# Antibody Fv variants against a helical site on Moraxella 4a-hydroxytetrahydrobiopterin dehydratase

The site on Moraxella 4a-hydroxytetrahydrobiopterin dehydratase posed a problem of mixed chemistry. Two helical stretches and a short loop placed acidic, basic and nonpolar side chains close together, so a binder had to cover hydrophobic surface without burying charges that had no partner.

Target: MSSLTADQVALQLDTLPNWQQDGNSLIKTYQFADFATAMAFIMRVAFYAESLEHYPTWENYFNTVKVRIGDAKQGAVQSRDVQLAKRMESAAAGFTAQ

Starting Fv: VH: QVQLQESGPGLVKPSETLSLTCTVSGFSISRDRWHWVRQAPGKGLEWLGVILGTGYAYYNTPFTSRLTISVDTSKNQFSLKLSSVTAADTAVYYCARSLMGPASHWGQGTLVTVSS VL: EIVLTQSPDFQSVTPKEKVTITCRASQSVIIFLHWYQQKPDQSPKLLIKHASESASGIPSRFSGSGSGTDFTLTINSLEAEDAATYYCQQNYELPYTFGQGTKLEIK

The two are predicted to dock like this:
């Protein structure tokens, strides 16, 4: 667990399609084929989040899942934020996210 | 269209510094990720490091003490210096560009021979 | 660092046959595994990114699959111009690494 500089985050984003840094957080919006698929993605991510003991802020409407990783009080993006984002990408690939 | 071209001496003596420049045309160097990769004759590809337009660089572990990558935004170039070379550093050196993924644009490569 | 091990190192192949090349990572790279083709005296050319996504302009006979630690590049009907060395590469963790290469030759 370590704070990342802006350059370090930028380099990590190279492997995180459509993720963006927003202040001290990482954000992405996922869209799936339907509600059931979005829920399956959320449940898969829940297992990864618990394993990492690191949790997203997210909301779901129908096929859409909006994600923010990183505590509002943290001063910089953390290495564990990137780790969770990478696990989310793995989960999304299993559900053919757009 | 983005084009990359490596340049520099083809022959370097042992213990000296290998120095190469990659000239980028068709796009500003400031946005993307710029890599050096080398390939010894008959061997595989070896990733050396990456630099951002800001000057932040990350080097592969075996090279952290000998390798410097730098960027000159005014000339739209980035360069490599590898100190204390030996015959093991004989290779074709490639520069490459990536953006949000693996490297998709590569230079032609330049052979550097380390020999007395 | 993450070691990528390709199999086989070398394969002599007949045109129009199906060819399969594997890449095994020493730890999970999730989907952050890419494939390059390199013909003699040429620069590497990106074929497949993120395990299964074709790069722009790549013939449909090339496909990729896998996730985690085990990945496969498939050429479904080999053409003579596919004689080359193929490399897998991960960009999941710094330092980025390549597999040792798989050389395909035409019988």
């Amino acid at each position: 667990m370590s704070s990342l500089t802006a350059d370090q985050v930028a380099l990590q984003l190279d492997t995180l399609p459509n993720w963006q840094q927003d202040g001290n957080s990482l954000i992405k919006t996922y869209q799936f084929a339907d509600f059931a698929t979005a829920m399956a993605f959320i449940m898969r991510v829940a297992f990864y989040a618990e394993s990492l003991e690191h949790y997203p802020t997210w909301e779901n409407y129908f096929n859409t899942v909006k994600v923010r990783i990183g505590d509002a009080k943290q001063g910089a993006v953390q290495s564990r934020d990137v780790q969770l984002a990478k696990r989310m990408e793995s989960a999304a690939a299993g559900f053919t996210a757009q | 269209q983005v084009q990359l071209q490596e340049s520099g001496p083809g022959l370097v003596k042992p213990s000296e510094t290998l120095s190469l420049t990659c000239t980028v045309s068709g796009f500003s160097i400031s946005r993307d990720r710029w890599h050096w990769v080398r390939q010894a004759p008959g061997k595989g590809l070896e990733w050396l490091g990456v630099i951002l337009g800001t000057g932040y660089a990350y080097y592969n572990t075996p090279f952290t003490s000998r390798l410097t990558i730098s960027v000159d935004t005014s000339k739209n170039q980035f360069s490599l210096k590898l100190s204390s070379v030996t015959a093991a550093d004989t290779a074709v050196y490639y520069c490459a560009r990536s953006l949000m993924g693996p490297a998709s644009h590569w230079g032609q490569g330049t052979l550097v021979t380390v020999s007395s | 660092e993450i070691v990528l091990t390709q199999s086989p190192d070398f394969q002599s192949v007949t045109p129009k046959e199906k060819v399969t090349i594997t890449c095994r990572a020493s730890q999970s790279v999730i989907i952050f595994l890419h494939w390059y083709q390199q013909k003699p005296d040429q620069s590497p050319k990106l074929l497949i990114k993120h395990a299964s996504e074709s790069a722009s302009g790549i013939p449909s006979r090339f496909s990729g699959s896998g996730s985690g630690t085990d990945f496969t590049l498939t050429i479904n009907s080999l053409e003579a111009e596919d004689a080359a060395t193929y490399y897998c590469q991960q960009n999941y963790e710094l330092p980025y690494t390549f597999g040792q290469g798989t050389k395909l030759e035409i019988k």

All structures and outcomes here were computed by a predictive model, and none was measured. Residues are numbered sequentially along each chain, with H: marking the heavy chain, L: the light chain and no prefix the target. Each mutant was built on and compared with the incumbent, the best design up to that point.

## 1. H:Y56K

H:Y56K scored far below the starting design, which remained the incumbent. The tyrosine in CDR-H2 had rested against D7 and Q8, whereas the mutant could not be placed reliably on the target. Lysine might have been expected to suit the acidic D7, but its charge apparently did not replace the packing of a ring.

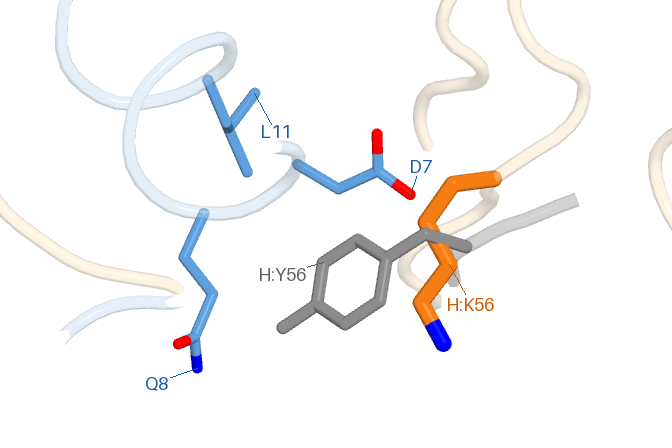
H:Y56K beside target D7, Q8 and L11, with the old side chain in gray, the new one in orange and target residues in blue. In every panel, a dashed line is a polar contact in that particular model; the text counts only contacts that most of the models share.

## 2. H:V50M + L:I30H

By the model, H:V50M + L:I30H was much less likely to bind, and it was dropped. H:V50 had touched L11, and L:I30 had lain against K86, R87 and S90. No dependable binding mode emerged for the mutant. Either larger side chain could have disturbed the fit, but their effects were not separable.

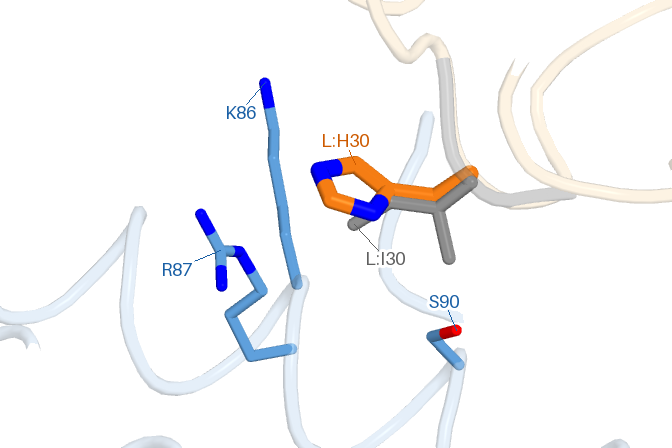
L:I30H near target K86, R87 and S90, with the mutant overlaid on the earlier design's pose.

## 3. H:Y56N + L:I30W

The pair H:Y56N + L:I30W was computed to be strongly unfavorable and was not kept. It removed the ring next to D7 and Q8 and put a bulky indole where isoleucine had met K86, R87 and S90. The modelled complex was too uncertain to show whether lost packing, crowding or both were responsible.

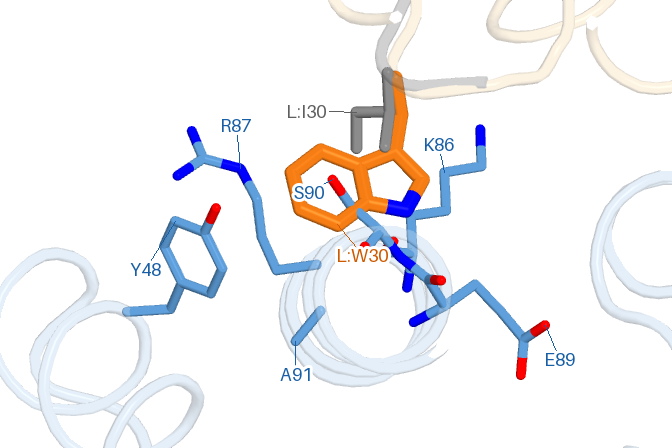
L:I30W superimposed on the earlier design's pose, among target residues including K86, R87 and S90.

## 4. H:G101A

H:G101A scored about level with the incumbent, so glycine stayed. In CDR-H3, H:G101 had formed a backbone-to-backbone hydrogen bond with D14, while alanine made no persistent contact. The contacts did not explain why that loss cost so little.

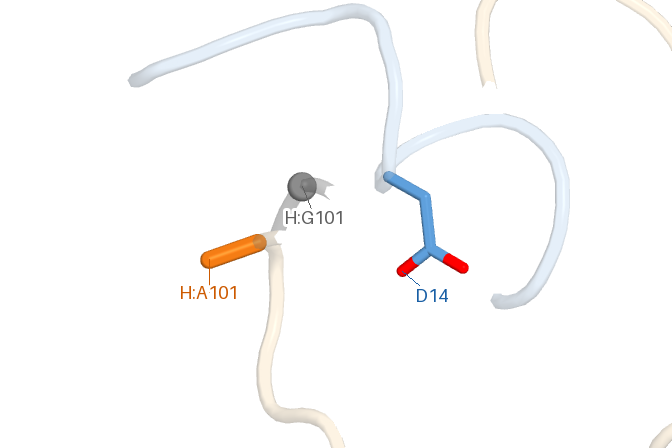
H:G101A and target D14.

## 5. H:R33F

H:R33F was superior by the score and became the incumbent. The CDR-H1 arginine had formed a salt bridge with D14 and a hydrogen bond to the A10 backbone. Phenylalanine gave up both and lay across A10, L11 and D14. Meanwhile, D14 gained hydrogen bonds from H:S98 and the backbones of H:L99 and H:M100, although H:Y56 lost contact with Q8 and L:F32 with T15.

The ring plausibly covered the nonpolar part of the helix while leaving D14 available to CDR-H3. A salt bridge can be dispensable when its partner finds other polar contacts.

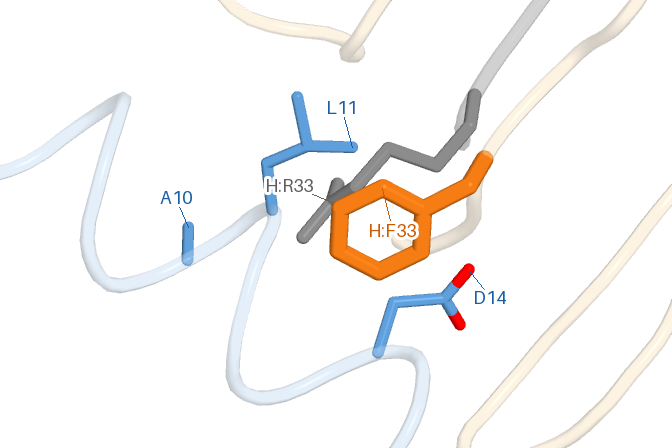
H:R33F with target A10, L11 and D14.

## 6. L:F32Y + L:Y96V

With L:F32Y + L:Y96V, the design fell far below the incumbent and was set aside. L:F32 had packed against L16 and K86, and L:Y96 had only grazed L11 and T15. The mutant had no trustworthy orientation on the target. The added hydroxyl may have fitted poorly, or valine may have left neighboring loops unsupported, but neither mutation was tested alone.

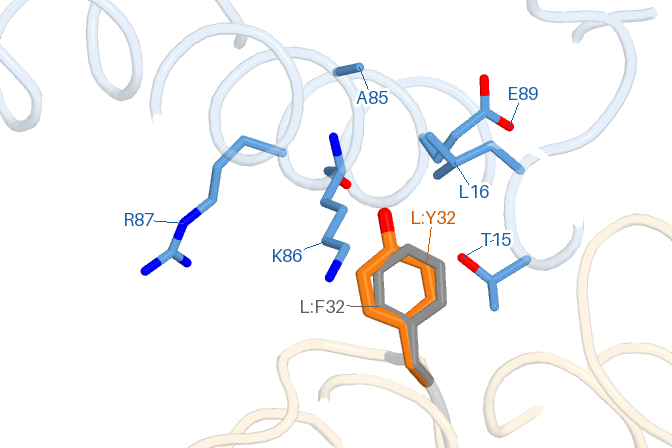
L:F32Y overlaid on the earlier design's pose, near target T15, L16, K86 and E89.

## 7. H:L99I

The isomeric swap H:L99I was markedly inferior by the score, and leucine was retained. The backbone hydrogen bond from H:L99 to D14 gave way to a marginal contact. H:M100 also left N18 and L:I31 left S90, while H:Y56 regained Q8 and L:F32 regained T15. Isoleucine branches next to the backbone, which may have disfavored the loop shape that engaged D14.

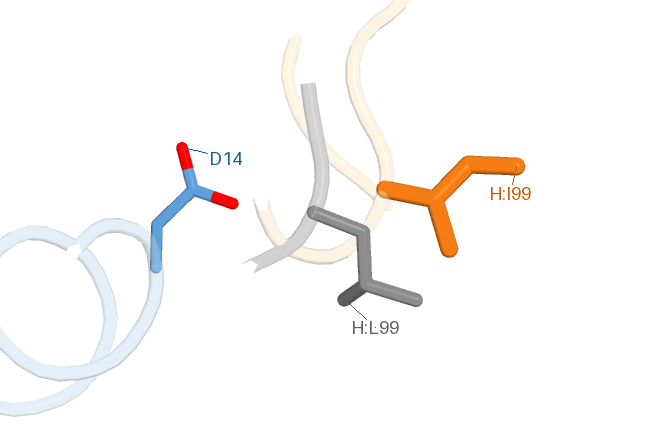
H:L99I next to target D14.

## 8. H:Y56W + L:L94F

The model rated H:Y56W + L:L94F far less likely to bind, and the incumbent stood. H:Y56 had contacted D7 and L:L94 had contacted L11, but the enlarged pair yielded no reliable complex. Crowding along this helix was a possible cause, though it could not be assigned to either ring.

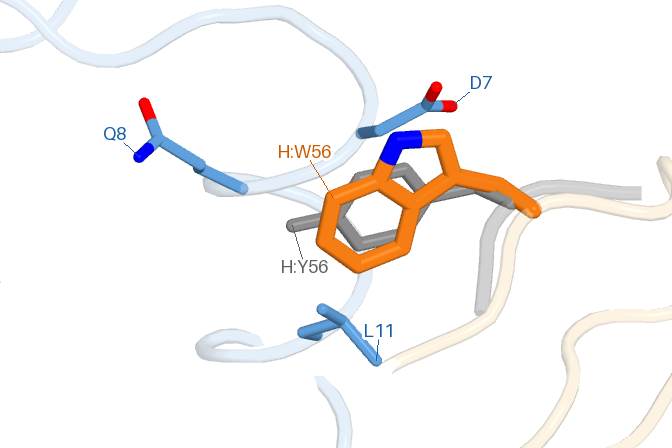
H:Y56W with target D7, Q8 and L11.

## 9. H:G101T

H:G101T scored above the incumbent and was carried forward. Threonine kept the backbone-to-backbone hydrogen bond with D14, so the contacts offered no explanation. It may have steadied CDR-H3, but simply replacing glycine had not been enough with alanine, albeit in a design lacking H:F33.

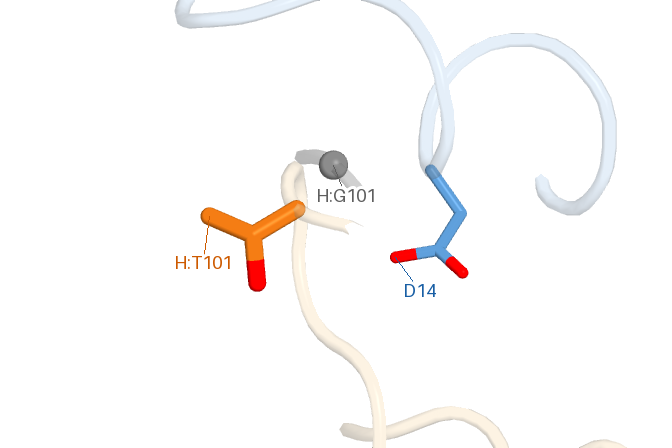
H:G101T beside target D14.

## 10. H:L99N

H:L99N was computed to be favorable and joined the incumbent. The backbone hydrogen bond to D14 persisted, and neighboring H:M100 gained contact with P17. Like leucine and unlike isoleucine, asparagine is unbranched at the beta carbon. This suggested that the position depended more on backbone conformation than on hydrophobicity.

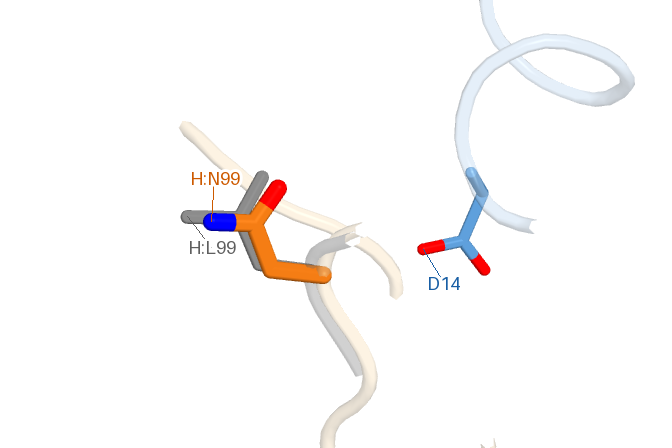
H:L99N alongside target D14.

## 11. H:Y56N

On its own, H:Y56N scored below the incumbent and was not adopted. Asparagine kept contact with D7 and added a hydrogen bond to it. Elsewhere, H:Y58 replaced H:V50 against L11, and L:H50 hydrogen-bonded to the T15 backbone. As with lysine, a polar partner for D7 seemed to be worth less than the broad tyrosine ring.

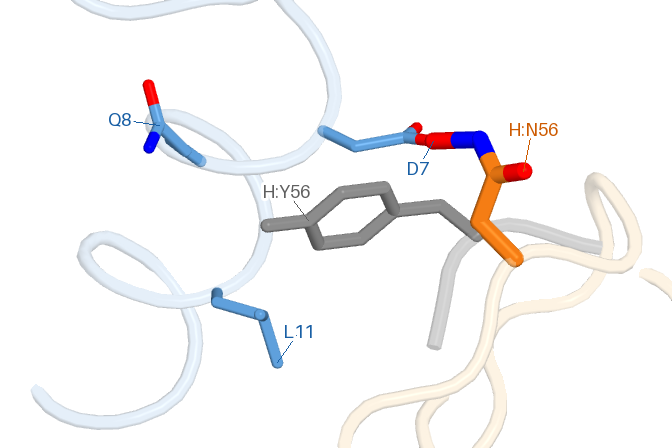
H:Y56N near target D7, Q8 and L11.

## 12. L:L94D

L:L94D made predicted binding much less likely and was discarded. The CDR-L3 leucine had packed against L11, whereas aspartate only brushed L11 and Q12. A short, charged side chain probably sacrificed hydrophobic contact and was costly to strip of water beside the target leucine.

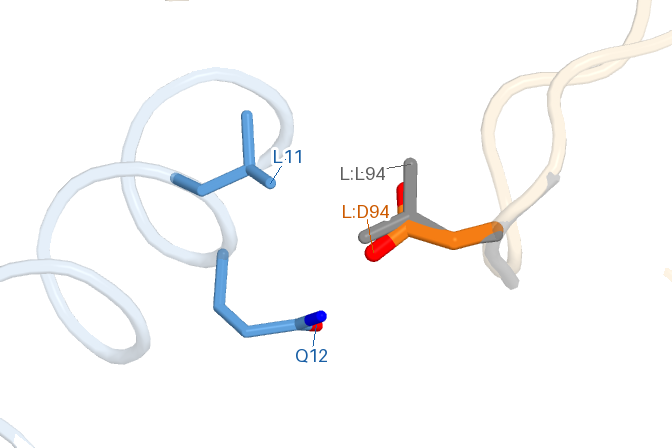
L:L94D with target L11 and Q12.

## 13. L:I31K + L:Y92K

The double mutant L:I31K + L:Y92K was far inferior by the score, leaving the incumbent unchanged. L:I31 had rested on E89 and S90. L:Y92 had hydrogen-bonded to Q83 and engaged K86 through both packing and its own backbone. The lysine mutant could not be positioned with confidence. Repulsion from K86 and R87 may have outweighed any attraction to E89, and lost packing may also have contributed.

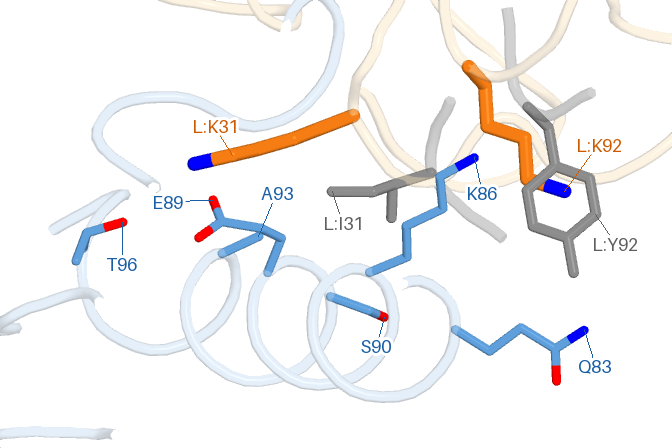
L:I31K + L:Y92K among target residues including Q83, K86, E89 and S90.

## 14. L:I30D

L:I30D was computed to be roughly neutral and was not carried forward. Packing against R87 was exchanged for a salt bridge to the same residue. The charge pair presumably repaid about what was lost in nonpolar contact and hydration.

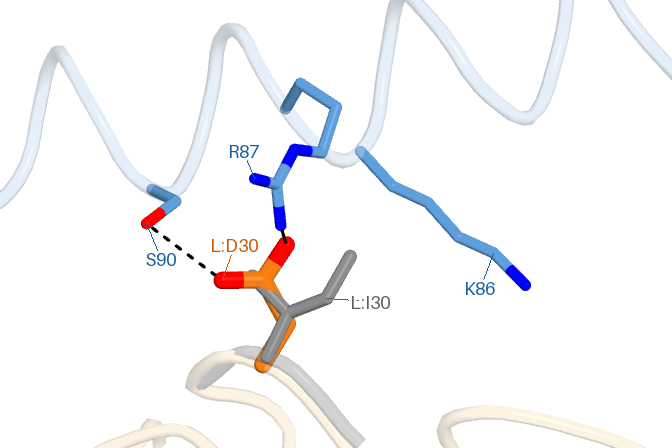
L:I30D beside target K86, R87 and S90.

## 15. H:R31N + L:I30L

H:R31N + L:I30L was more likely to bind, by the model, and became the incumbent. Neither arginine nor asparagine at H:31 made a lasting target contact. At L:30, leucine reached K86 as well as R87, where isoleucine had touched only R87. The broader packing was a plausible contributor, but an indirect effect of removing the heavy-chain charge could not be excluded.

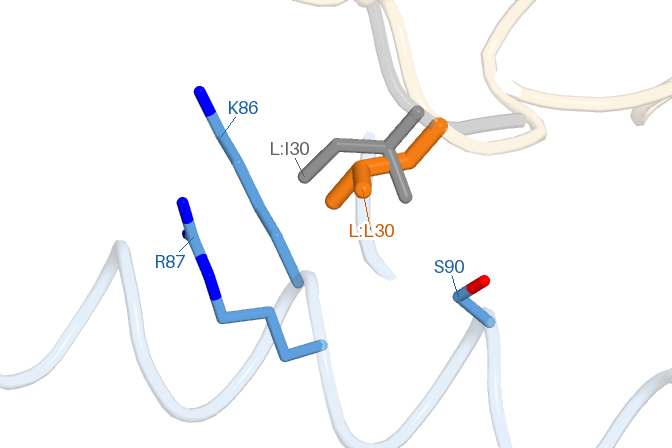
L:I30L with target K86, R87 and S90.

## Final design and site preferences

The best design was mutant 15, carrying H:R31N + H:R33F + H:L99N + H:G101T + L:I30L. It scored far above the start, and its interface was predicted with confidence.

Final Fv: VH: QVQLQESGPGLVKPSETLSLTCTVSGFSISNDFWHWVRQAPGKGLEWLGVILGTGYAYYNTPFTSRLTISVDTSKNQFSLKLSSVTAADTAVYYCARSNMTPASHWGQGTLVTVSS VL: EIVLTQSPDFQSVTPKEKVTITCRASQSVLIFLHWYQQKPDQSPKLLIKHASESASGIPSRFSGSGSGTDFTLTINSLEAEDAATYYCQQNYELPYTFGQGTKLEIK

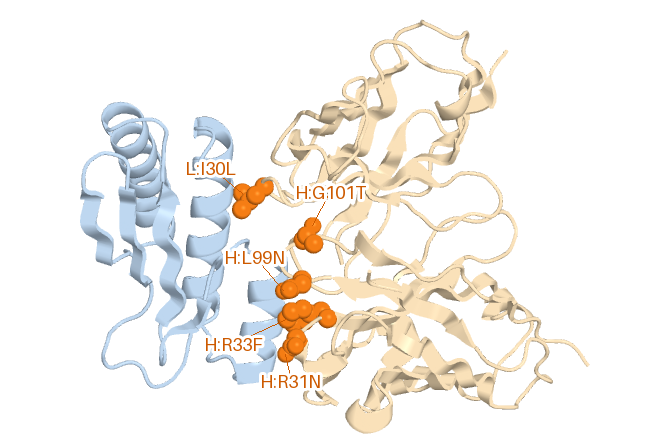
The final complex, with the target in pale blue, the binder in pale orange and side chains that differ from the start as orange spheres.

The predictions favored nonpolar cover around L11, supplied by H:F33, H:V50, H:L52 and L:L94, with tyrosine at H:56 and a hydrogen bond from H:T54 at nearby D7. For D14, they favored hydrogen bonds from H:S98 and the backbone of H:99 to H:101 over a salt bridge from H:33. Asparagine at H:99 and threonine at H:101 were the best residues tried in that loop. On the second helix, the preferred design laid aliphatic and aromatic side chains (L:L30, L:I31, L:F32 and L:Y92) along K86, R87, E89 and S90.

The predictions argued against beta-branched isoleucine at H:99, aspartate at L:94, and lysine or asparagine at H:56. Pairs of mutations that enlarged a packing residue or put lysines near the basic patch also fared badly, although individual blame remained uncertain. Adding a charge opposite to that of a nearby target residue brought no predicted gain in any mutant tried.